A binder for this site on a two-component system response regulator from Acuticoccus had to cover a chemically mixed surface. Small alanines and larger nonpolar side chains lay along the target's helices and loops, interspersed with serines and negatively charged aspartates. Nonpolar groups favor burial, whereas carboxylates are costly to cover unless they are given polar partners. Structures and outcomes alike were computed, with each effect read from a predicted interface score and none confirmed by experiment.

Target sequence: MVRADGSAHIIVTNDENRKRTAVSVPPIVAVVDDDESMRDALEALIDSLGYRARTFASADDYLRSKGEVDVGCMILDVQMPGTNGLDLQTQLVEANAAPPIIFVTSYGDDNVRRRAMRGGALYVLEKPVQDRVIIRCLEEALASHQGDA

Starting minibinder, 64 residues: PPKRYRFNIKYTEEQREKYRRYFEENGVSEEHIELVEKLSREPVEIEDIEELRFVVQLVMIPNA

The predicted pose of the binder on its target:
């Protein structure tokens, strides 16, 4: 079954209504971004979709809390002070603790994209990102997590 | 009842002009443009999903 890998631009589940509202405990989406406006905006969007958001101002902030929360998906900024987003991805992958990752970055040069994809990221989105694209990416990411549950 | 989300956007004169062009090119309504002007002066509570998604879109523009 290769539908999710080969159809990155469309979450090909049943119809578009399948995952609008969680039937059980809503999954948690982590947002790791040093920009307060970005954290606030994504938190509000995630909550409006019926999911739960947890926001973190740095990679280190996330690492201090990891294991306390079952994260179904992560929206991760690349350019952050200290541990950057690509370094966080590497640490999580090596610890076998990486959830599905969606990168959101101010520009997606080839080095960033290659490293993110090599680390298993589902998407690398370049700002500005349309909200409908973020929503589609979230739905697909959470669909792969839901398959484990 | 739907949640209310409070936003306050840093909205400089330079950003206002950049956002105006973006809004016109993408068909943003005058109601939404006026919302941004209000957000630059005071926090605003947002309950409407279309307004929320618009503010999310706005924050994604670099330098916001």
């Amino acid at each position: 079954m290769v539908r999710a890998d080969g159809s990155a631009h469309i979450i090909v589940t049943n119809d578009e209504n399948r995952k609008r509202t969680a039937v059980s405990v809503p999954p948690i989406v982590a947002v790791v971004d040093d920009d307060e406006s970005m954290r606030d905006a994504l938190e509000a969007l995630i909550d409006s979709l019926g999911y739960r958001a947890r926001t973190f101002a740095s990679a280190d902030d996330y690492l201090r809390s990891k294991g306390e929360v079952d994260v179904g998906c992560m929206i991760l900024d690349v350019q952050m002070p200290g541990t950057n987003g690509l370094d966080l991805q590497t640490q999580l992958v090596e610890a076998n603790a990486a959830p599905p990752i969606i990168f959101v970055t101010s520009y997606g040069d080839d080095n960033v994209r290659r490293r993110a994809m090599r680390g298993g990221a589902l998407y690398v989105l370049e700002k500005p990102v349309q909200d409908r694209v973020i929503i589609r990416c979230l739905e697909e990411a959470l669909a792969s997590h839901q398959g484990d549950a | 009842p739907p949640k209310r989300y409070r936003f306050n956007i840093k909205y400089t004169e330079e950003q206002r002009e950049k956002y105006r062009r973006y809004f016109e090119e993408n068909g943003v309504s005058e109601e939404h443009i006026e919302l941004v002007e209000k957000l630059s002066r005071e926090p605003v509570e947002i309950e409407d999903i279309e307004e929320l998604r618009f503010v999310v879109q706005l924050v994604m523009i670099p330098n916001a």

The binder approached the site with its first strand and third helix. Each variant carried one swap and was compared with the template, the best design up to that point.

F7Q replaced a phenylalanine on the binder's strand that rested against the target's Asp40 and Ala41. Predicted affinity increased, and the variant became the template. The glutamine hydrogen-bonded to the target's backbone at Asp40 and Ala41, while binder Tyr5 gained contact with target Ser48. An amide probably suited this partly polar spot better than a ring unable to make such bonds.

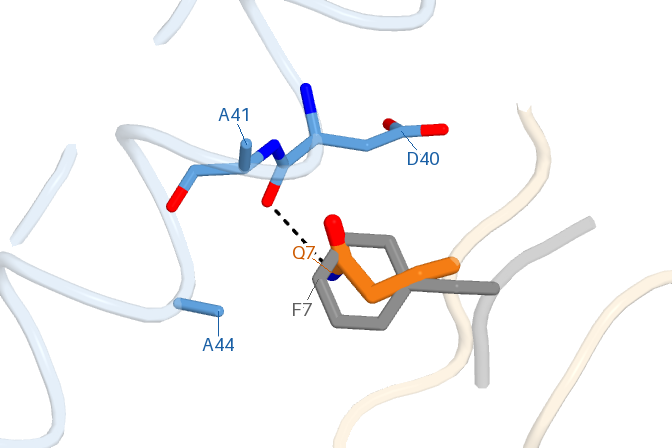
F7Q beside target Asp40, Ala41 and Ala44, with the old side chain in gray, the new one in orange and target residues in blue. Each close-up shows one of several predicted models, with close polar atoms joined by dashes; only those that persist from model to model count as bonds in the text.

Q57M changed a glutamine in the binder's third helix that, in this template, only grazed the target's Val129 and Asp131. Predicted affinity was much lower. The variant could not be placed reliably on the target, so its contacts were unknown. Losing a polar group beside exposed backbone and a carboxylate may have mattered, though the old contacts were too faint to establish that.

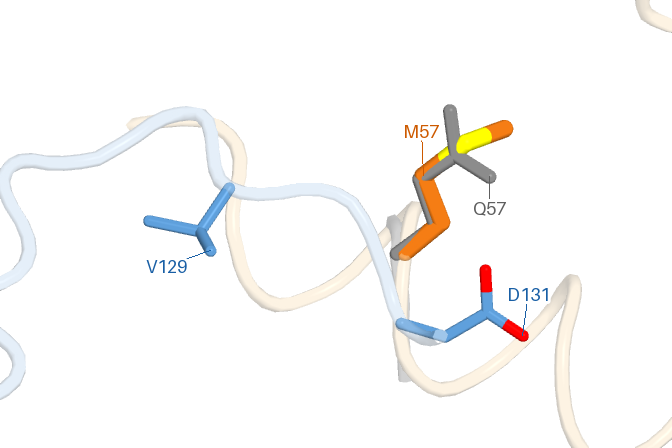
Q57M with target Val129 and Asp131.

In K3R, arginine replaced a binder loop lysine that formed a salt bridge with target Asp47. This variant was inferior by the score. Arginine kept the bridge and also lay against Asp47, so the contacts offered no explanation for the decline. Conserving the charge was not enough.

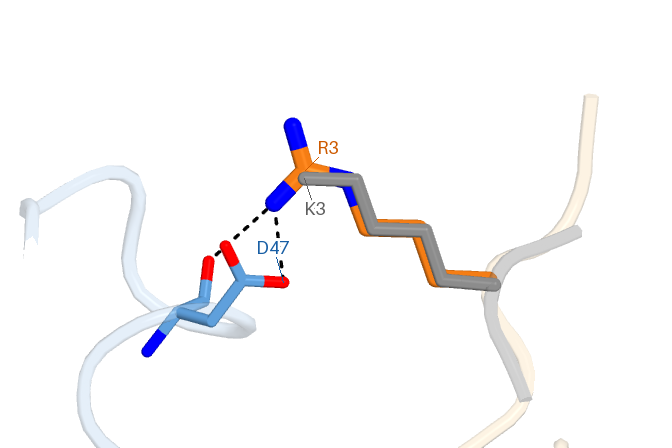
K3R with target Asp47.

M60L altered the binder's helical methionine, which nestled among the target's Met38, Leu42, Val104 and Ile134. Predicted affinity decreased sharply. Leucine kept Met38 but lost the rest of that cluster, meeting target Val129 and Asp131 instead. Methionine's longer, unbranched chain probably reached into a nonpolar recess that leucine could not fill.

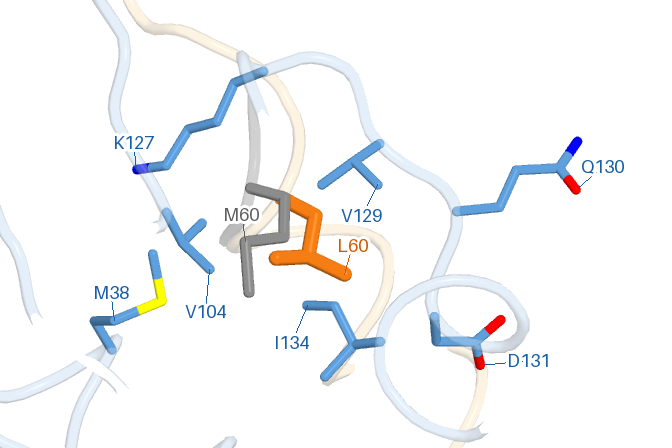
M60L among target residues including Met38, Val104, Val129, Asp131 and Ile134.

I49V shortened an isoleucine in the binder's third helix that just brushed target Ser48. Predicted binding was essentially unchanged, and the template was retained. Valine made no consistent contact with the target, suggesting that the extra carbon of isoleucine had contributed little at this edge.

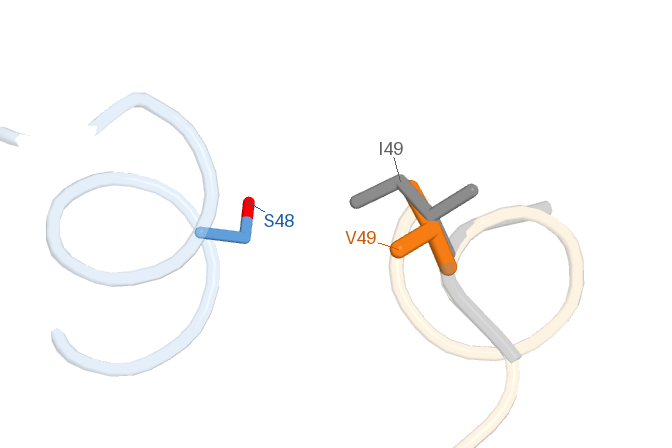
I49V with target Ser48.

V59L enlarged a valine on the same binder helix, seated against the target's Ser37, Met38 and Ala41. The score was about level with that of the template, which stayed in place. Leucine touched Ser37 and Met38 but not Ala41, and binder Met60 lost contact with target Leu42. The extra bulk was apparently accommodated without benefit.

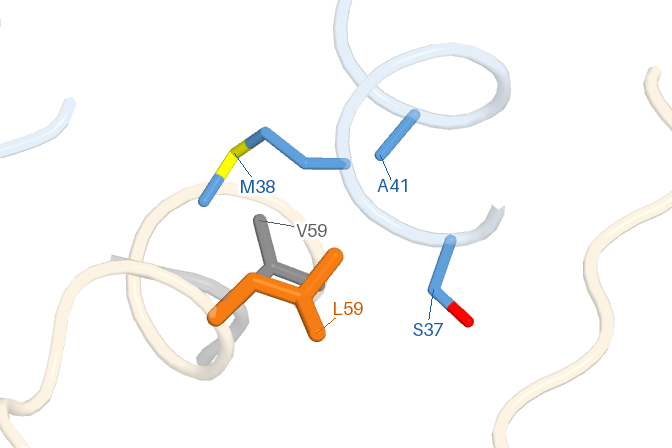
V59L with target Ser37, Met38 and Ala41.

V59I put isoleucine in place of that same binder valine, over target Ser37, Met38 and Ala41. Predicted binding was greatly reduced, and no dependable arrangement of the complex emerged. Since leucine had been tolerated, size alone was an unlikely cause. Isoleucine combines valine's branch near the backbone with an extra carbon, which may have been harder to turn away from the target.

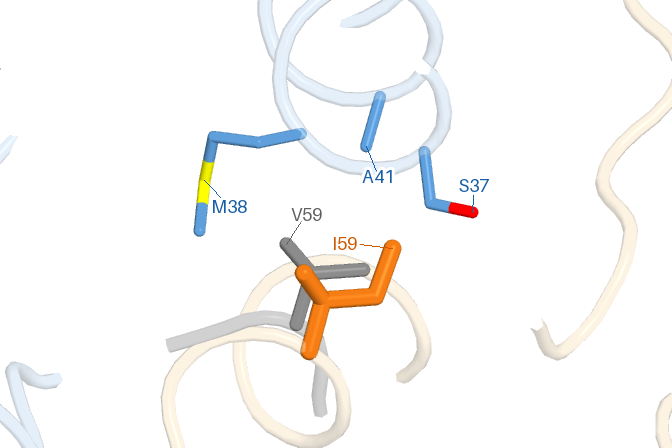
V59I with target Ser37, Met38 and Ala41.

K10F exchanged a binder loop lysine, in marginal contact with target Ser37, for an aromatic residue. Predicted affinity fell steeply, and the binder's position became uncertain. So light a contact did not account for the loss, although removing a positive charge near an acidic surface could have contributed.

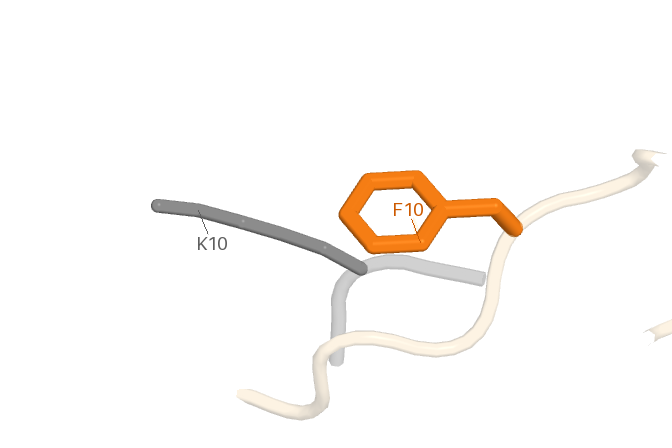
K10F, with the variant laid onto the earlier design's pose and no target residue close enough to draw.

P62E replaced a proline near the end of the binder's third helix that leaned on the target's Lys127 and Pro128. Predicted affinity was lower. The glutamate found no lasting partner, despite the target lysine that the proline had touched, and the binder shifted. Binder Met60 gained target Pro128 and Val129 but lost Leu42, and binder Asn63 reached target Met38. The contact between binder Tyr5 and target Ser48 disappeared, as did a backbone hydrogen bond from binder Asn8 to target Ser37. The new placement seemingly did not repay what it gave up.

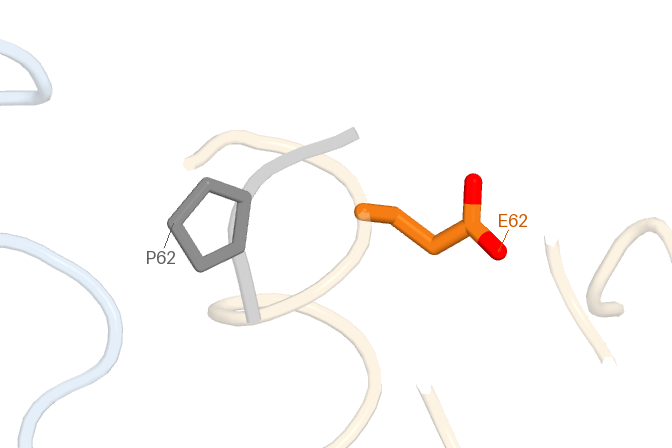
P62E, with the old binder laid onto the new pose and no target residue close enough to draw.

R6L removed an arginine from the binder's strand that lay at the fringe of target Asp40. The variant was far inferior by the score and had no trustworthy binding geometry. Arginine may have supplied longer-range attraction to the acidic site or supported the binder's fold, but its slight contact could not settle the question.

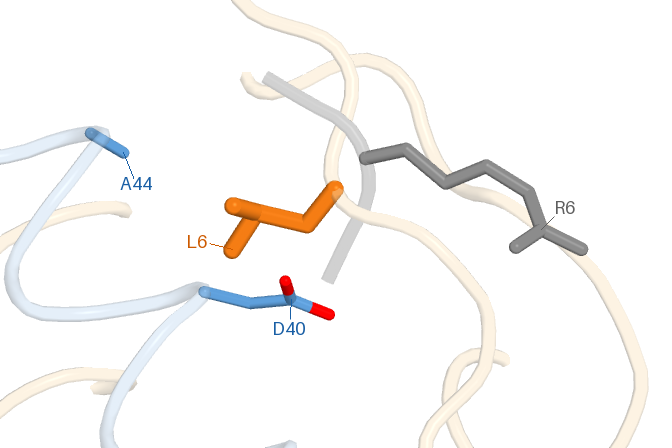
R6L with target Asp40 and Ala44.

P62G substituted glycine for the binder proline that sat against target Lys127 and Pro128. Predicted affinity increased greatly, and this variant, now carrying F7Q and P62G, became the template. Glycine itself had no regular target contact. Elsewhere, binder Asn8 hydrogen-bonded to target Asp40, binder Lys10 formed a salt bridge with target Asp35, and binder Met60 met target Pro128. The same Ser48, Ser37 and Leu42 contacts on the target were lost as with glutamate. Removing proline was therefore not sufficient. Glycine's flexibility and lack of bulk or charge probably let the binder settle where its other residues could reach the aspartates.

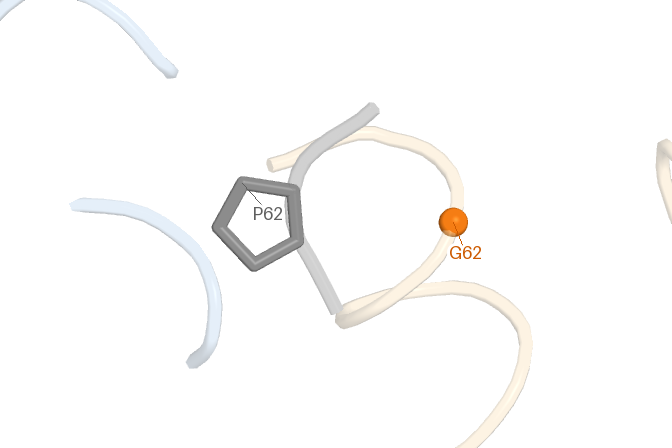
P62G, with the old binder laid onto the new pose and no target residue close enough to draw.

Q7H replaced the binder glutamine that lay against target Asp40 and hydrogen-bonded to its backbone. Predicted binding was strongly reduced. Histidine still touched Asp40 but lacked the hydrogen bond. Binder Asn8 also lost its bond to Asp40, and binder Lys3 its salt bridge to target Asp47. Although polar, the rigid ring apparently could not reproduce the reach and geometry of the amide.

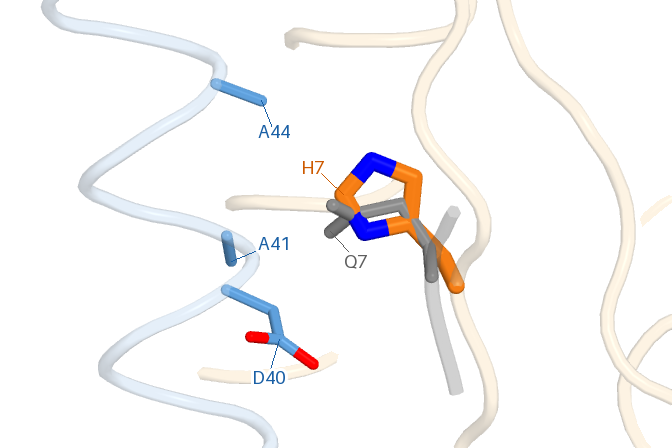
Q7H with target Asp40, Ala41 and Ala44.

Q7F restored the binder's original phenylalanine in place of the glutamine bonded to the backbone of target Asp40, this time with Gly62 present. Predicted affinity decreased. The ring spread over target Asp40, Ala41 and Ala44, and binder Tyr5 gained contact and a hydrogen bond with target Ser48. However, the glutamine's bond was gone, along with the links from binder Asn8 to target Asp40 and binder Lys10 to target Asp35. Glutamine had thus outscored phenylalanine in both backgrounds, suggesting that polar pairing mattered more here than broad coverage.

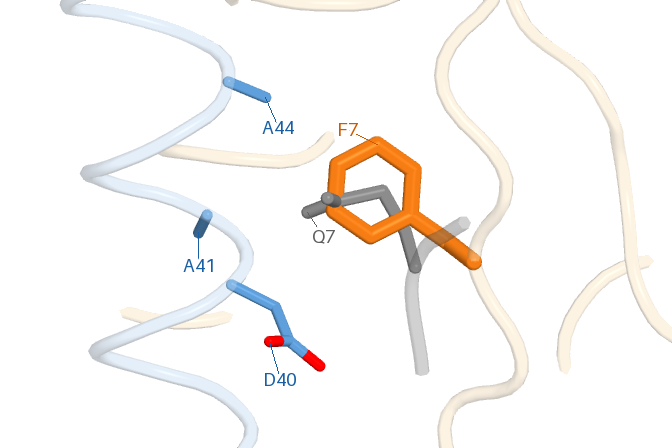
Q7F with target Asp40, Ala41 and Ala44.

I49R introduced a long, charged side chain where the binder's isoleucine skimmed target Ser48. The result was inferior to the template by the score. Arginine came only loosely near target Ser48 and Leu49. Binder Asn8 switched its hydrogen bonding from target Asp40 to Ser37, binder Gln7 no longer lay against Asp40, and binder Ala64 lost target Pro128. Unlike the smaller valine, arginine may have nudged the whole interface without finding a partner of its own.

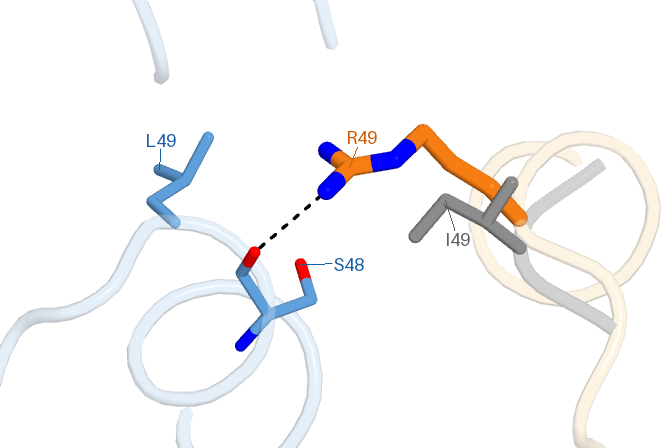
I49R with target Ser48 and Leu49.

L52F enlarged a leucine in the binder's third helix that covered target Ala44. Predicted affinity was far lower, and the complex could not be modelled with confidence. An alanine on a helix lets a partner approach closely, and the rigid ring may have been too bulky for that spacing.

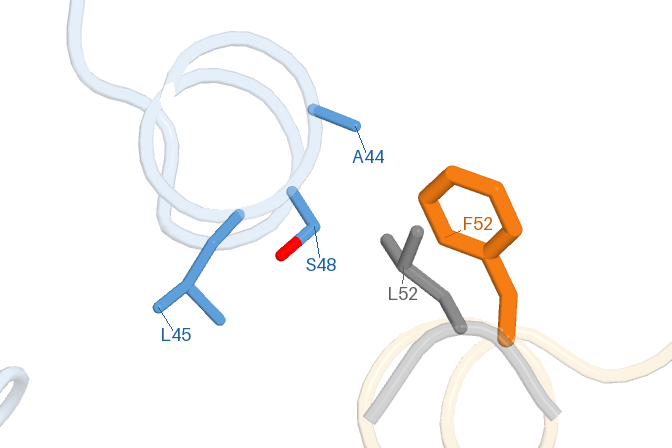
L52F laid onto the earlier design's pose, with target Ala44, Leu45 and Ser48.

A64Y changed the binder's terminal alanine, which was tucked against target Lys127 and Pro128. Predicted binding was substantially reduced. Tyrosine kept only Pro128. Binder Tyr5 regained target Ser48 and binder Asn8 its backbone bond to target Ser37, but Asn8 lost its bond to target Asp40, binder Gln7 its packing there, and binder Lys10 its bridge to target Asp35. The large ring probably undid much of the fit that had come with Gly62.

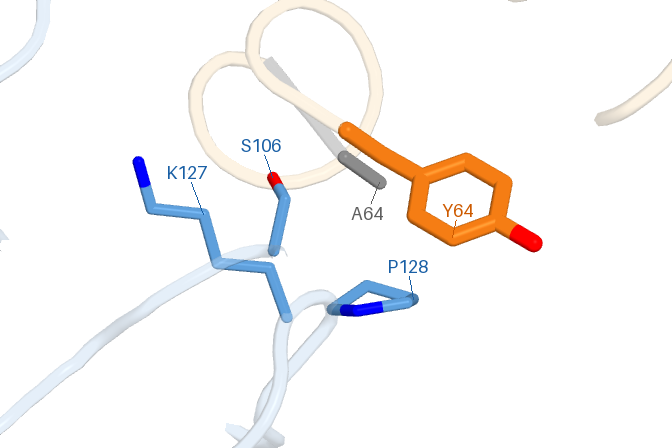
A64Y with target Ser106, Lys127 and Pro128.

Y5E replaced a tyrosine on the binder's strand that lay across target Ala44 and Asp47 and hydrogen-bonded to the latter. Predicted affinity decreased by a wide margin. Glutamate held no stable target contact, and binder Gln7 lost its packing and Asn8 its hydrogen bond at target Asp40. New bonds from binder Asn63 to target Asp35 and Lys127 did not compensate. The swap likely cost both the cover over Ala44 and a hydrogen-bond donor, while bringing like charges together near Asp47.

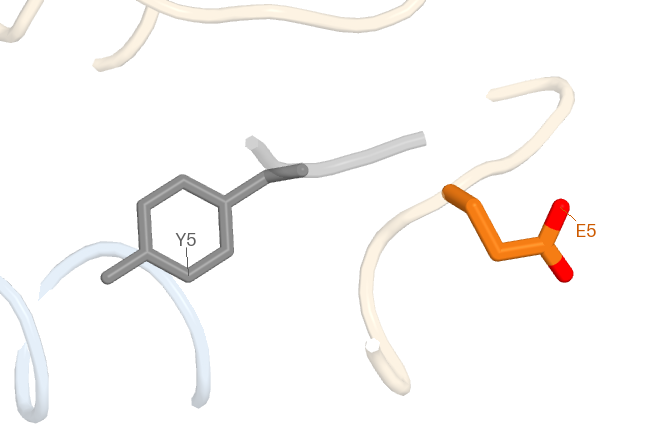
Y5E, with the old binder laid onto the new pose and no target residue close enough to draw.

The best design overall carried F7Q and P62G. It was far superior to the starting binder by the score, and its interface was predicted with confidence.

Final sequence: PPKRYRQNIKYTEEQREKYRRYFEENGVSEEHIELVEKLSREPVEIEDIEELRFVVQLVMIGNA

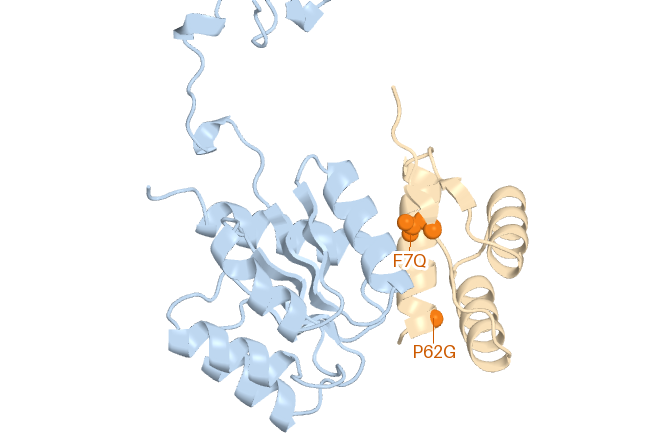
The whole final complex, with the target in pale blue, the binder in pale orange and the changed positions as orange spheres.

The predictions favored a binder with a closely fitted nonpolar center and polar partners for the target's aspartates. In the center, binder Met60 reached target Met38, Val104, Pro128 and Ile134, Leu52 covered target Ala44, and valine or leucine suited position 59. Binder Val56, never varied, lay over target Ala41 and Leu45. Around them, binder Lys3 and Tyr5 engaged target Asp47, Gln7 and Asn8 engaged target Asp40, Lys10 paired with target Asp35, and the untested Arg53 paired with target Asp131. Binder Gln57 bonded to the backbone of target Val129, and the tail did best with flexible Gly62 and small Ala64.

On the binder, the predictions disfavored rings at positions 7, 10, 52 and 64, glutamate at 5 and 62, arginine at 3 and 49, and nonpolar replacements for Arg6 or Gln57. They also argued against assuming that similar side chains were interchangeable, since isoleucine at 59 and leucine at 60 each brought a large loss in predicted affinity.